Q: A lysine on one of the target's loops meets the binder where its two helices turn. What are these proteins?

A: The target is a Brix domain-containing protein from Methanobrevibacter sp., and the binder is a 63-residue minibinder. Nothing here is measured: all structures and binding effects are model predictions.

Q: Here is the target: MLISTSRKPSQKTRKFCKTLARTTDSTSVNRGKMNMRELLLKALELDEFNLAIVNEIKGNPSKITFYSNKGEILLVILISASVESETLNMALSQLKIVSEVEKLNVLSEILDIELVDKAEDNCIFISSSDDLVAKINFFNKFGEKNKFQINVKKILEVAHD

And the starting binder: VSKDMTYYELLDMYEDPVDRGIDELEAASGGMSDEEAQEKAFDIYERLYKEFKAAEREWRRLQ

Predicted structure:
């Protein structure tokens, strides 16, 4: 997946995108002056099928919109995130997704990462919460939870294909 | 929307108003907590997403 931002992103949003790329086997690029057509062409040039755009408010990542390679909206989530300096230690070619939140199972297709019932390590873990629609945690190849976390506060759209 | 509009131009009708709406909120956000600003940003995102989906439905009808 190609990851980019709204225009003029904060340093925190840039770090969020780099961390997201390193936890999902994705590529992060600077938005610059690119429009949506140019971003989708950039994704094709880099051999990436899907595009994610991260929007912010007051320098904090607040929305992710996932697009197909044809520009169709696949998923729209409203978020908050913890973004800290850390060593991620993830084996990107062996990532799995474990999900307790059915509406977010589509992330397996968007990221091209296998959805499994259980994983002990090296996984993206999507859990339910009383206060949130979901939490997304990232477990390293040693089974340790990274500090990087995405809180899903709302889902605006879930596409089937 | 018109039938001659490309789907890429339609996508910019979503992304560009979102950026403008957030810029306006940030300019008006003096003394607002990050949590209050997030809630107002979510209201903007929801409203503009609904407007986009209505525009997308009309555009598809014209094709």
């Amino acid at each position: 997946m190609l990851i980019s931002t709204s225009r003029k992103p904060s340093q925190k949003t840039r770090k969020f995108c780099k961390t997201l790329a390193r936890t999902t086997d994705s590529t992060s690029v600077n938005r610059g002056k690119m429009n949506m057509r140019e971003l989708l062409l950039k994704a094709l040039e880099l051999d990436e099928f899907n595009l994610a755009i991260v929007n912010e408010i007051k320098g904090n990542p607040s929305k992710i919109t996932f697009y197909s390679n044809k520009g169709e909206i696949l998923l729209v989530i409203l978020i908050s995130a913890s973004v800290e300096s850390e060593t991620l230690n993830m084996a990107l070619s062996q990532l799995k997704i474990v999900s307790e939140v059915e509406k977010l199972n589509v992330l397996s297709e968007i990221l091209d990462i296998e959805l499994v019932d259980k994983a002990e390590d090296n996984c993206i873990f999507i859990s339910s919460s009383d206060d949130l629609v979901a939490k997304i945690n990232f477990f390293n190849k040693f089974g340790e939870k990274n500090k990087f976390q995405i809180n899903v506060k709302k889902i605006l759209e879930v596409a089937h294909d | 929307v018109s039938k001659d509009m490309t789907y890429y131009e339609l996508l910019d009708m979503y992304e560009d108003p979102v950026d403008r709406g957030i810029d306006e909120l940030e300019a008006a956000s003096g003394g607002m907590s990050d949590e209050e600003a997030q809630e107002k940003a979510f209201d903007i995102y929801e409203r503009l997403y609904k407007e986009f989906k209505a525009a997308e439905r009309e555009w598809r009808r014209l094709q």

Each step is compared with the best design so far. What does E15D+E26D+Y49F do?

A: It is predicted to boost binding and is carried forward. On binder helix 1, D15 trades a hydrogen bond with target Y67 for a salt bridge with R31, while the shorter D26 no longer crowds the like-charged target E56. On helix 2, F49 gives up a hydrogen bond to target E157 but adds I73 to its greasy contacts. Any of these could contribute.

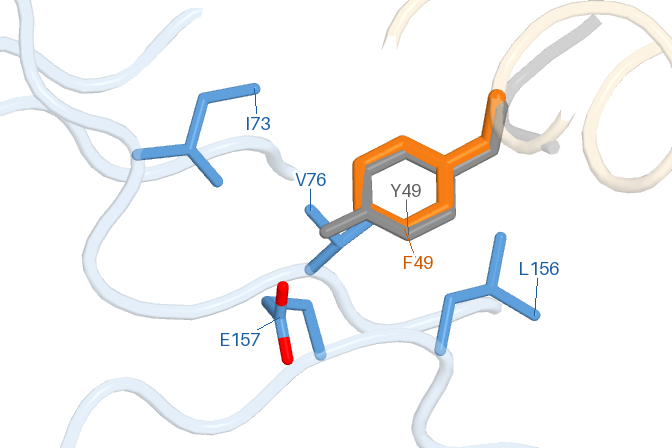
Y49F beside target I73, V76, L156 and E157, with the old side chain gray, the new one orange and target residues blue. These views use one predicted model apiece and draw its polar contacts as dashes; the text goes by what most predictions agree on, which may be fewer bonds.

Q: How does L11F+D34Q+A37F fare?

A: Predicted binding is much weaker. On helix 1, F11 loses target G71. On helix 2, neutral Q34 forfeits the salt bridge with that loop lysine, K58, which may outweigh F37's new contact with target I57.

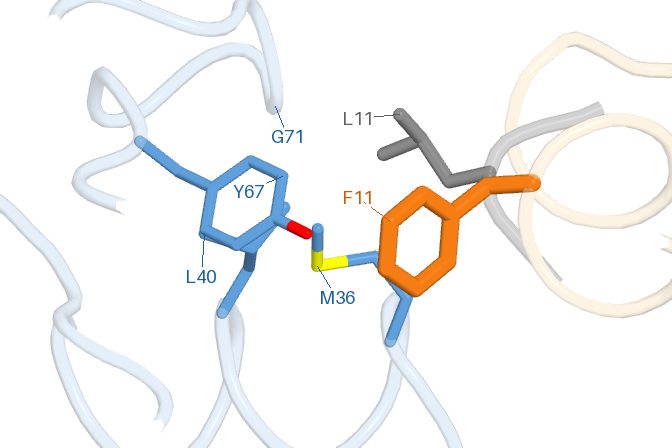
L11F near target M36, L40, Y67 and G71.

Q: And M13L+Y14Q, on helix 1?

A: The pair is computed to be strongly unfavorable. Position 13 has no lasting target contact either way. Q14 hydrogen-bonds to target Y67 instead of K63, apparently a poor substitute for the tyrosine.

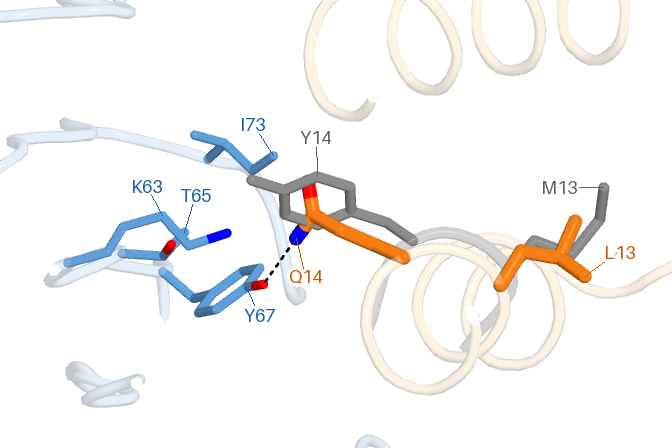
M13L+Y14Q near target K63, T65, Y67 and I73.

Q: What about D12N+A41L+F42Y?

A: This is expected to be a much weaker binder. On helix 1, N12 loses the aspartate's hydrogen bond to the target's M36 backbone. On helix 2, Y42 gains one to the I79 backbone, and L41 still meets I57. The added bulk may displace binder L25 and S29, which lose target I57 and K58.

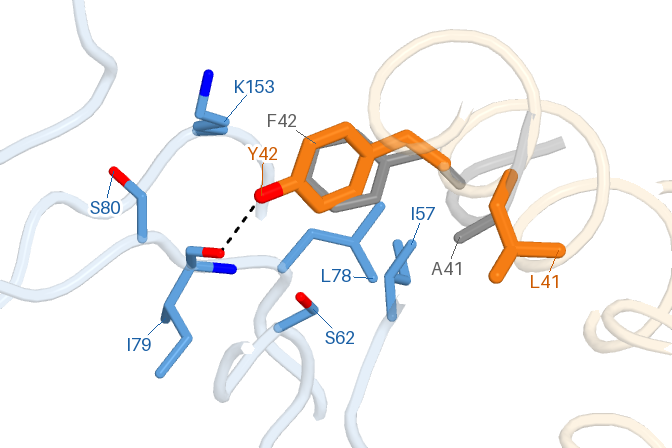
A41L+F42Y near target I57, S62, L78 and K153.

Q: What comes of Y7E+Y14V+V18Q, all on helix 1?

A: They are predicted to diminish binding sharply. E7 leaves target G71, and V14 cannot hydrogen-bond to K63. Q18 bonds to target N55 and K63, but that seemingly cannot make up for the missing tyrosines.

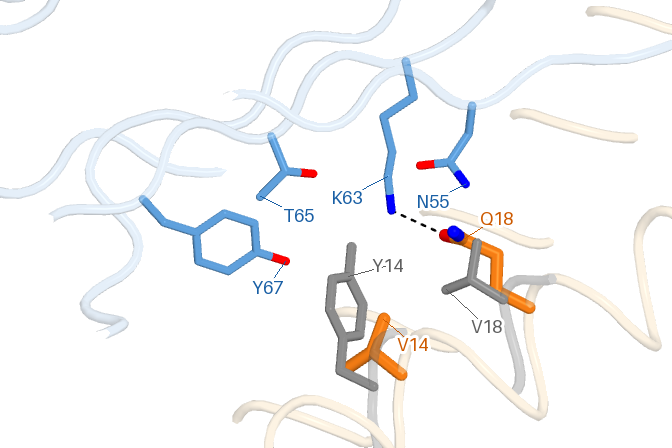
Y14V+V18Q near target N55, K63 and Y67.

Q: And D19A+Y45R+K53I?

A: Predicted binding is far weaker. On helix 2, Y45 lies across target N55, S62, K63 and L78. Arginine keeps the hydrogen bond to S62 but puts a positive charge beside K63. I53 also loses a salt bridge to target E157, while A19 gives up only glancing contacts.

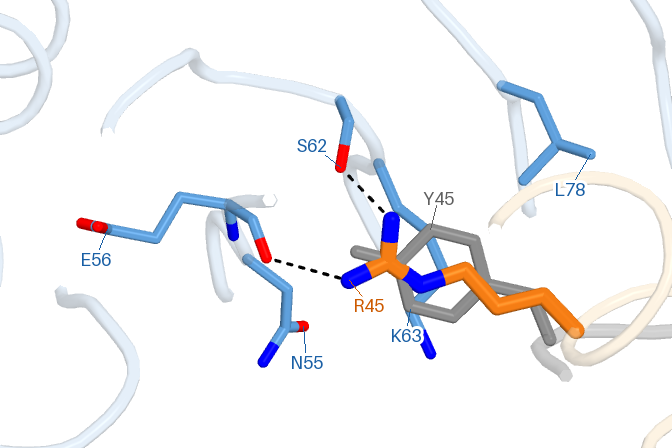
Y45R near target N55, S62, K63 and L78.

Q: What happens with L11Y+D16Y, on helix 1?

A: The change is computed to be unfavorable. Y11 hydrogen-bonds to target Y67 but, like phenylalanine, loses G71, and binder D12 and D15 come off M36. A ring may be too bulky here. Y16 also sacrifices a salt bridge with target R7.

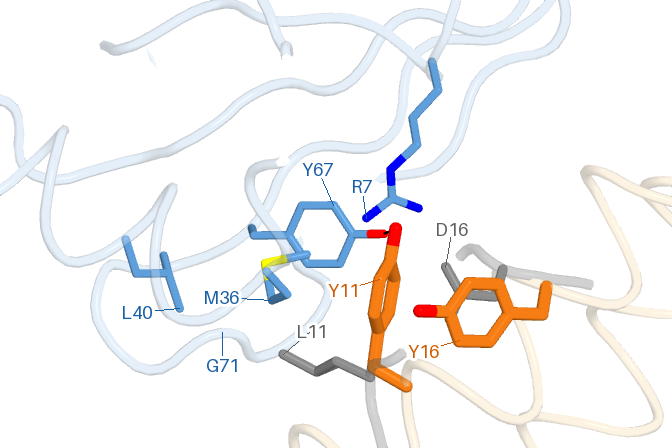
L11Y+D16Y near target R7, M36, Y67 and G71.

Q: How about S29L+Q38F?

A: It is predicted to diminish binding greatly. In the binder's connecting loop, L29 only grazes target K58, where serine sat snugly. On helix 2, F38 gives up glutamine's hydrogen bond to target K153 and lies against I57, N60 and S62, possibly edging binder F42 off S62.

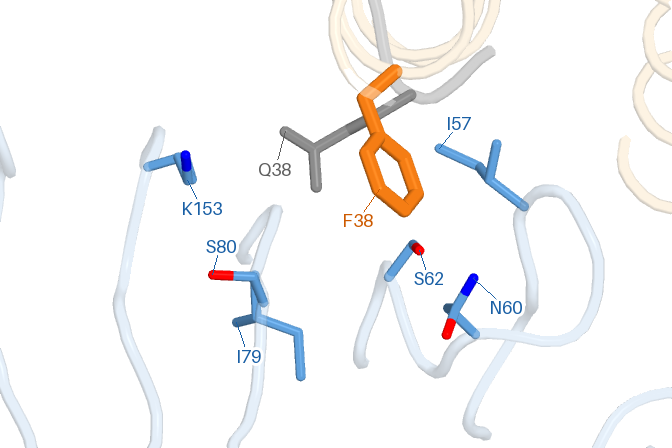
Q38F near target I57, N60, S62 and K153.

Q: And I22M+Q38R?

A: This is expected to be a stronger binder, and it becomes the best design so far. On helix 1, flexible M22 settles against target I57, which isoleucine only brushed. R38 lies along target S80 and K153 despite the like charge, perhaps offset by binder E35's new salt bridge with K153.

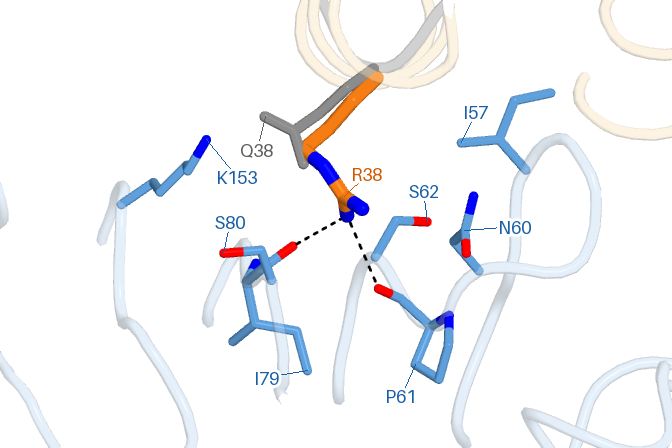
Q38R near target I57, S62, S80 and K153.

Q: What does L25M+R38K+Y45K do?

A: Predicted binding is much weaker, and the model finds no reliable placement for the binder, so the new contacts are unknown. L25 had rested on target I57, and R38 on S80 and K153. Replacing Y45 with another cation beside target K63 is one plausible cause.

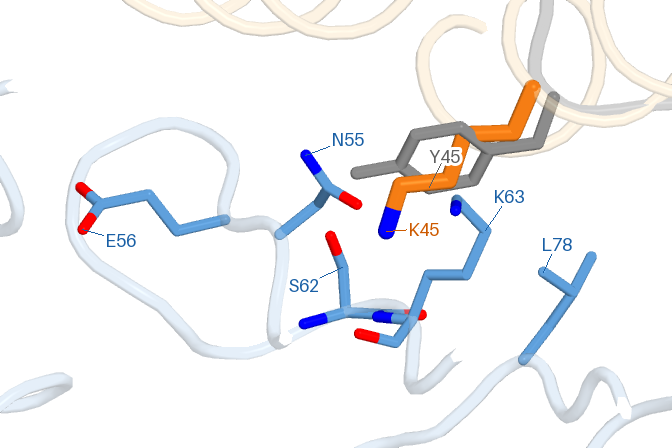
Y45K laid onto the earlier design's pose, near target N55, S62, K63 and L78.

Q: And L11I+Y45L+F49L?

A: The set is computed to be highly unfavorable, again without a trustworthy binding arrangement. It alters the side chain against target M36 and removes the rings over L78 and V76. Leucine at 45 also cannot hydrogen-bond to target S62.

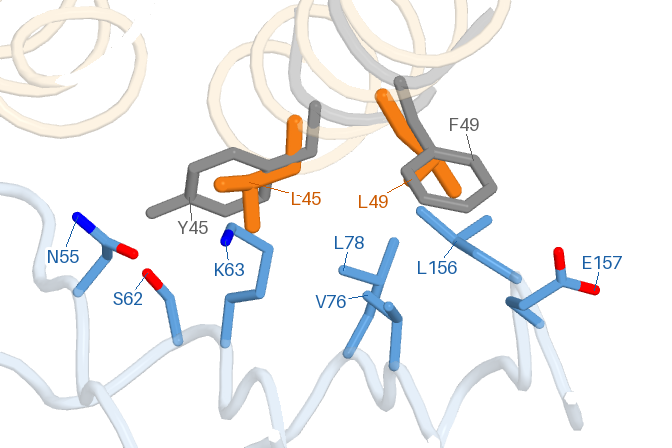
Y45L+F49L laid onto the earlier design's pose, near target S62, V76, L78 and L156.

Q: What about S33T+E56V?

A: Predicted binding is about the same, so neither mutation is kept. Loop position 33 only skims target K58, and position 56 on helix 2 makes no stable contact. Binder K53 loses its salt bridge to target E157 at little apparent cost.

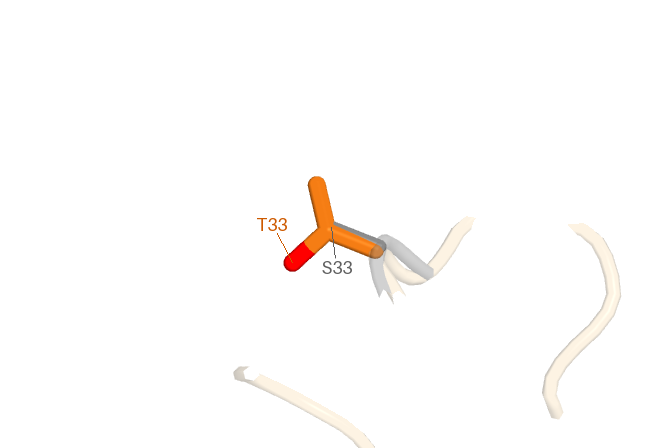
S33T, with no target residue close enough to draw.

Q: How does Y8F+F42M fare?

A: It is expected to be a far weaker binder. On helix 1, F8 still rests on target R37 and L40. M42 keeps target L78 and K153 but loses S62, and binder L25 and S29 slip off I57 and K58. The flat ring at 42 may help seat this end.

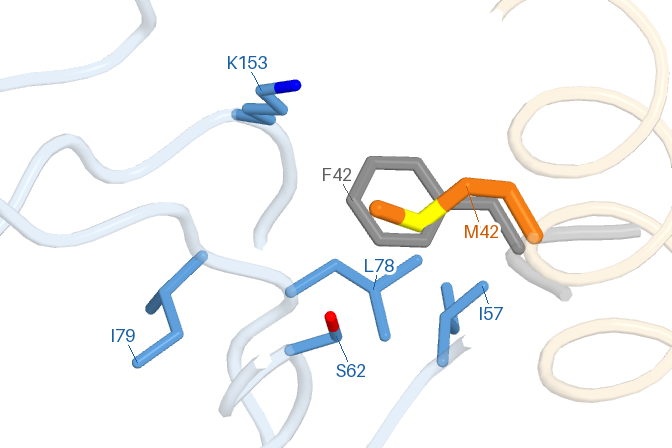
F42M near target I57, S62, L78 and K153.

Q: And V18Q+D34L?

A: These are predicted to diminish binding substantially. Q18 trades contact with target N55 for a hydrogen bond to K63. L34 touches target N60 but loses both the hydrogen bond to it and the K58 salt bridge. As with D34Q, the missing charge is a likely factor.

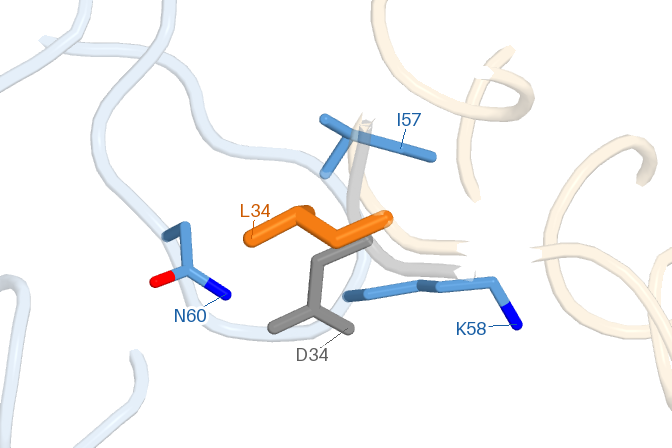
D34L near target I57, K58 and N60.

Q: What comes of S2N+M13L+P17A?

A: Predicted binding is stronger, and all three are carried forward. None holds a target contact before or after, so direct contacts do not explain it. Replacing proline may regularize helix 1. Elsewhere, binder F49 reaches target V158, and binder R57 forms a salt bridge with D161. M13L's presence here suggests Y14Q caused the earlier drop.

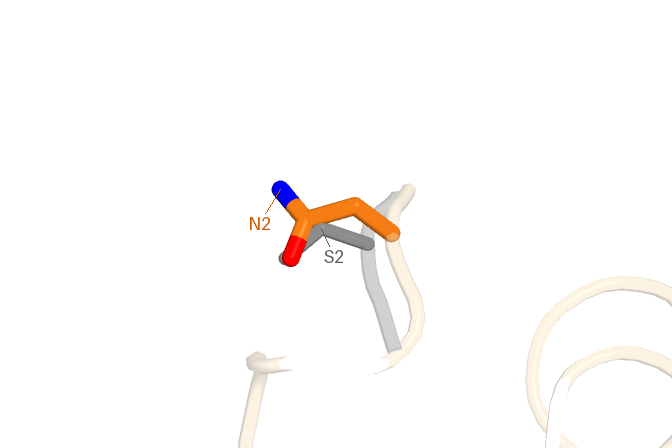
S2N, with no target residue close enough to draw.

Q: And Y8N+F49L+R57Q?

A: Binding is predicted to be essentially unchanged, and the mutations are not kept. N8 holds target R37 but loses L40, L49 retains only V76 and L156, and Q57 drops the D161 salt bridge. These lost contacts seem dispensable, which points to L11I or Y45L in the earlier set containing F49L.

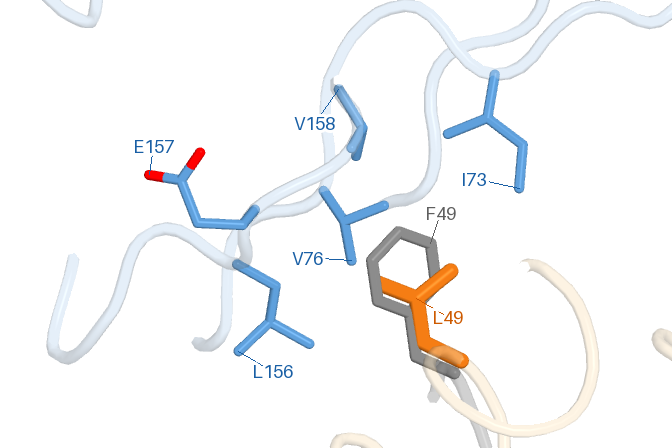
F49L near target I73, V76, L156, E157 and V158.

Q: Which design is best overall?

A: The one carrying S2N+M13L+E15D+P17A+I22M+E26D+Q38R+Y49F. It is expected to be a much stronger binder than the start, with a confidently modelled interface.

Its sequence is: VNKDMTYYELLDLYDDAVDRGMDELDAASGGMSDEEAREKAFDIYERLFKEFKAAEREWRRLQ

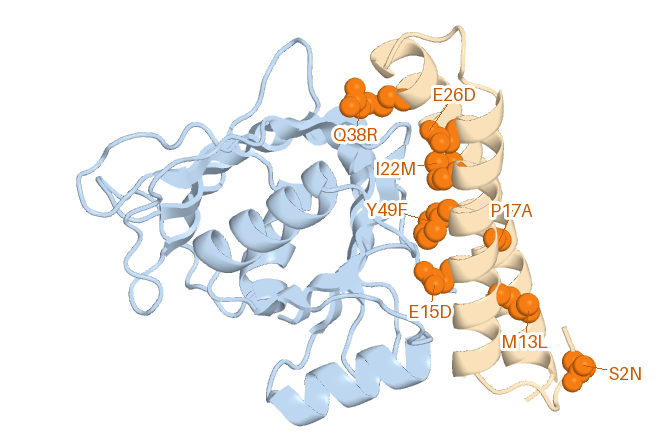
The final complex, with the target pale blue, the binder pale orange and side chains that differ from the start as orange spheres.

Q: What does this target want from a binder?

A: Mutations came in groups, so each preference is an inference. The predictions favor binder F42 and Y45 across the target's strands at S62 and L78, Y14 beside K63, and leucine at 11 against M36, Y67 and G71. They favor M22 and L25 on target I57, a long polar side chain at 38 along K153, and acids at 15 and 34 facing R31 and K58. Phenylalanine or leucine at 49 can cover target V76 and L156, and binder positions 8, 33, 56 and 57 look tolerant.

They argue against rings at 11, a positive charge at 45, losing the acid at 34, and replacing the aromatic side chains at 14, 42 and 45.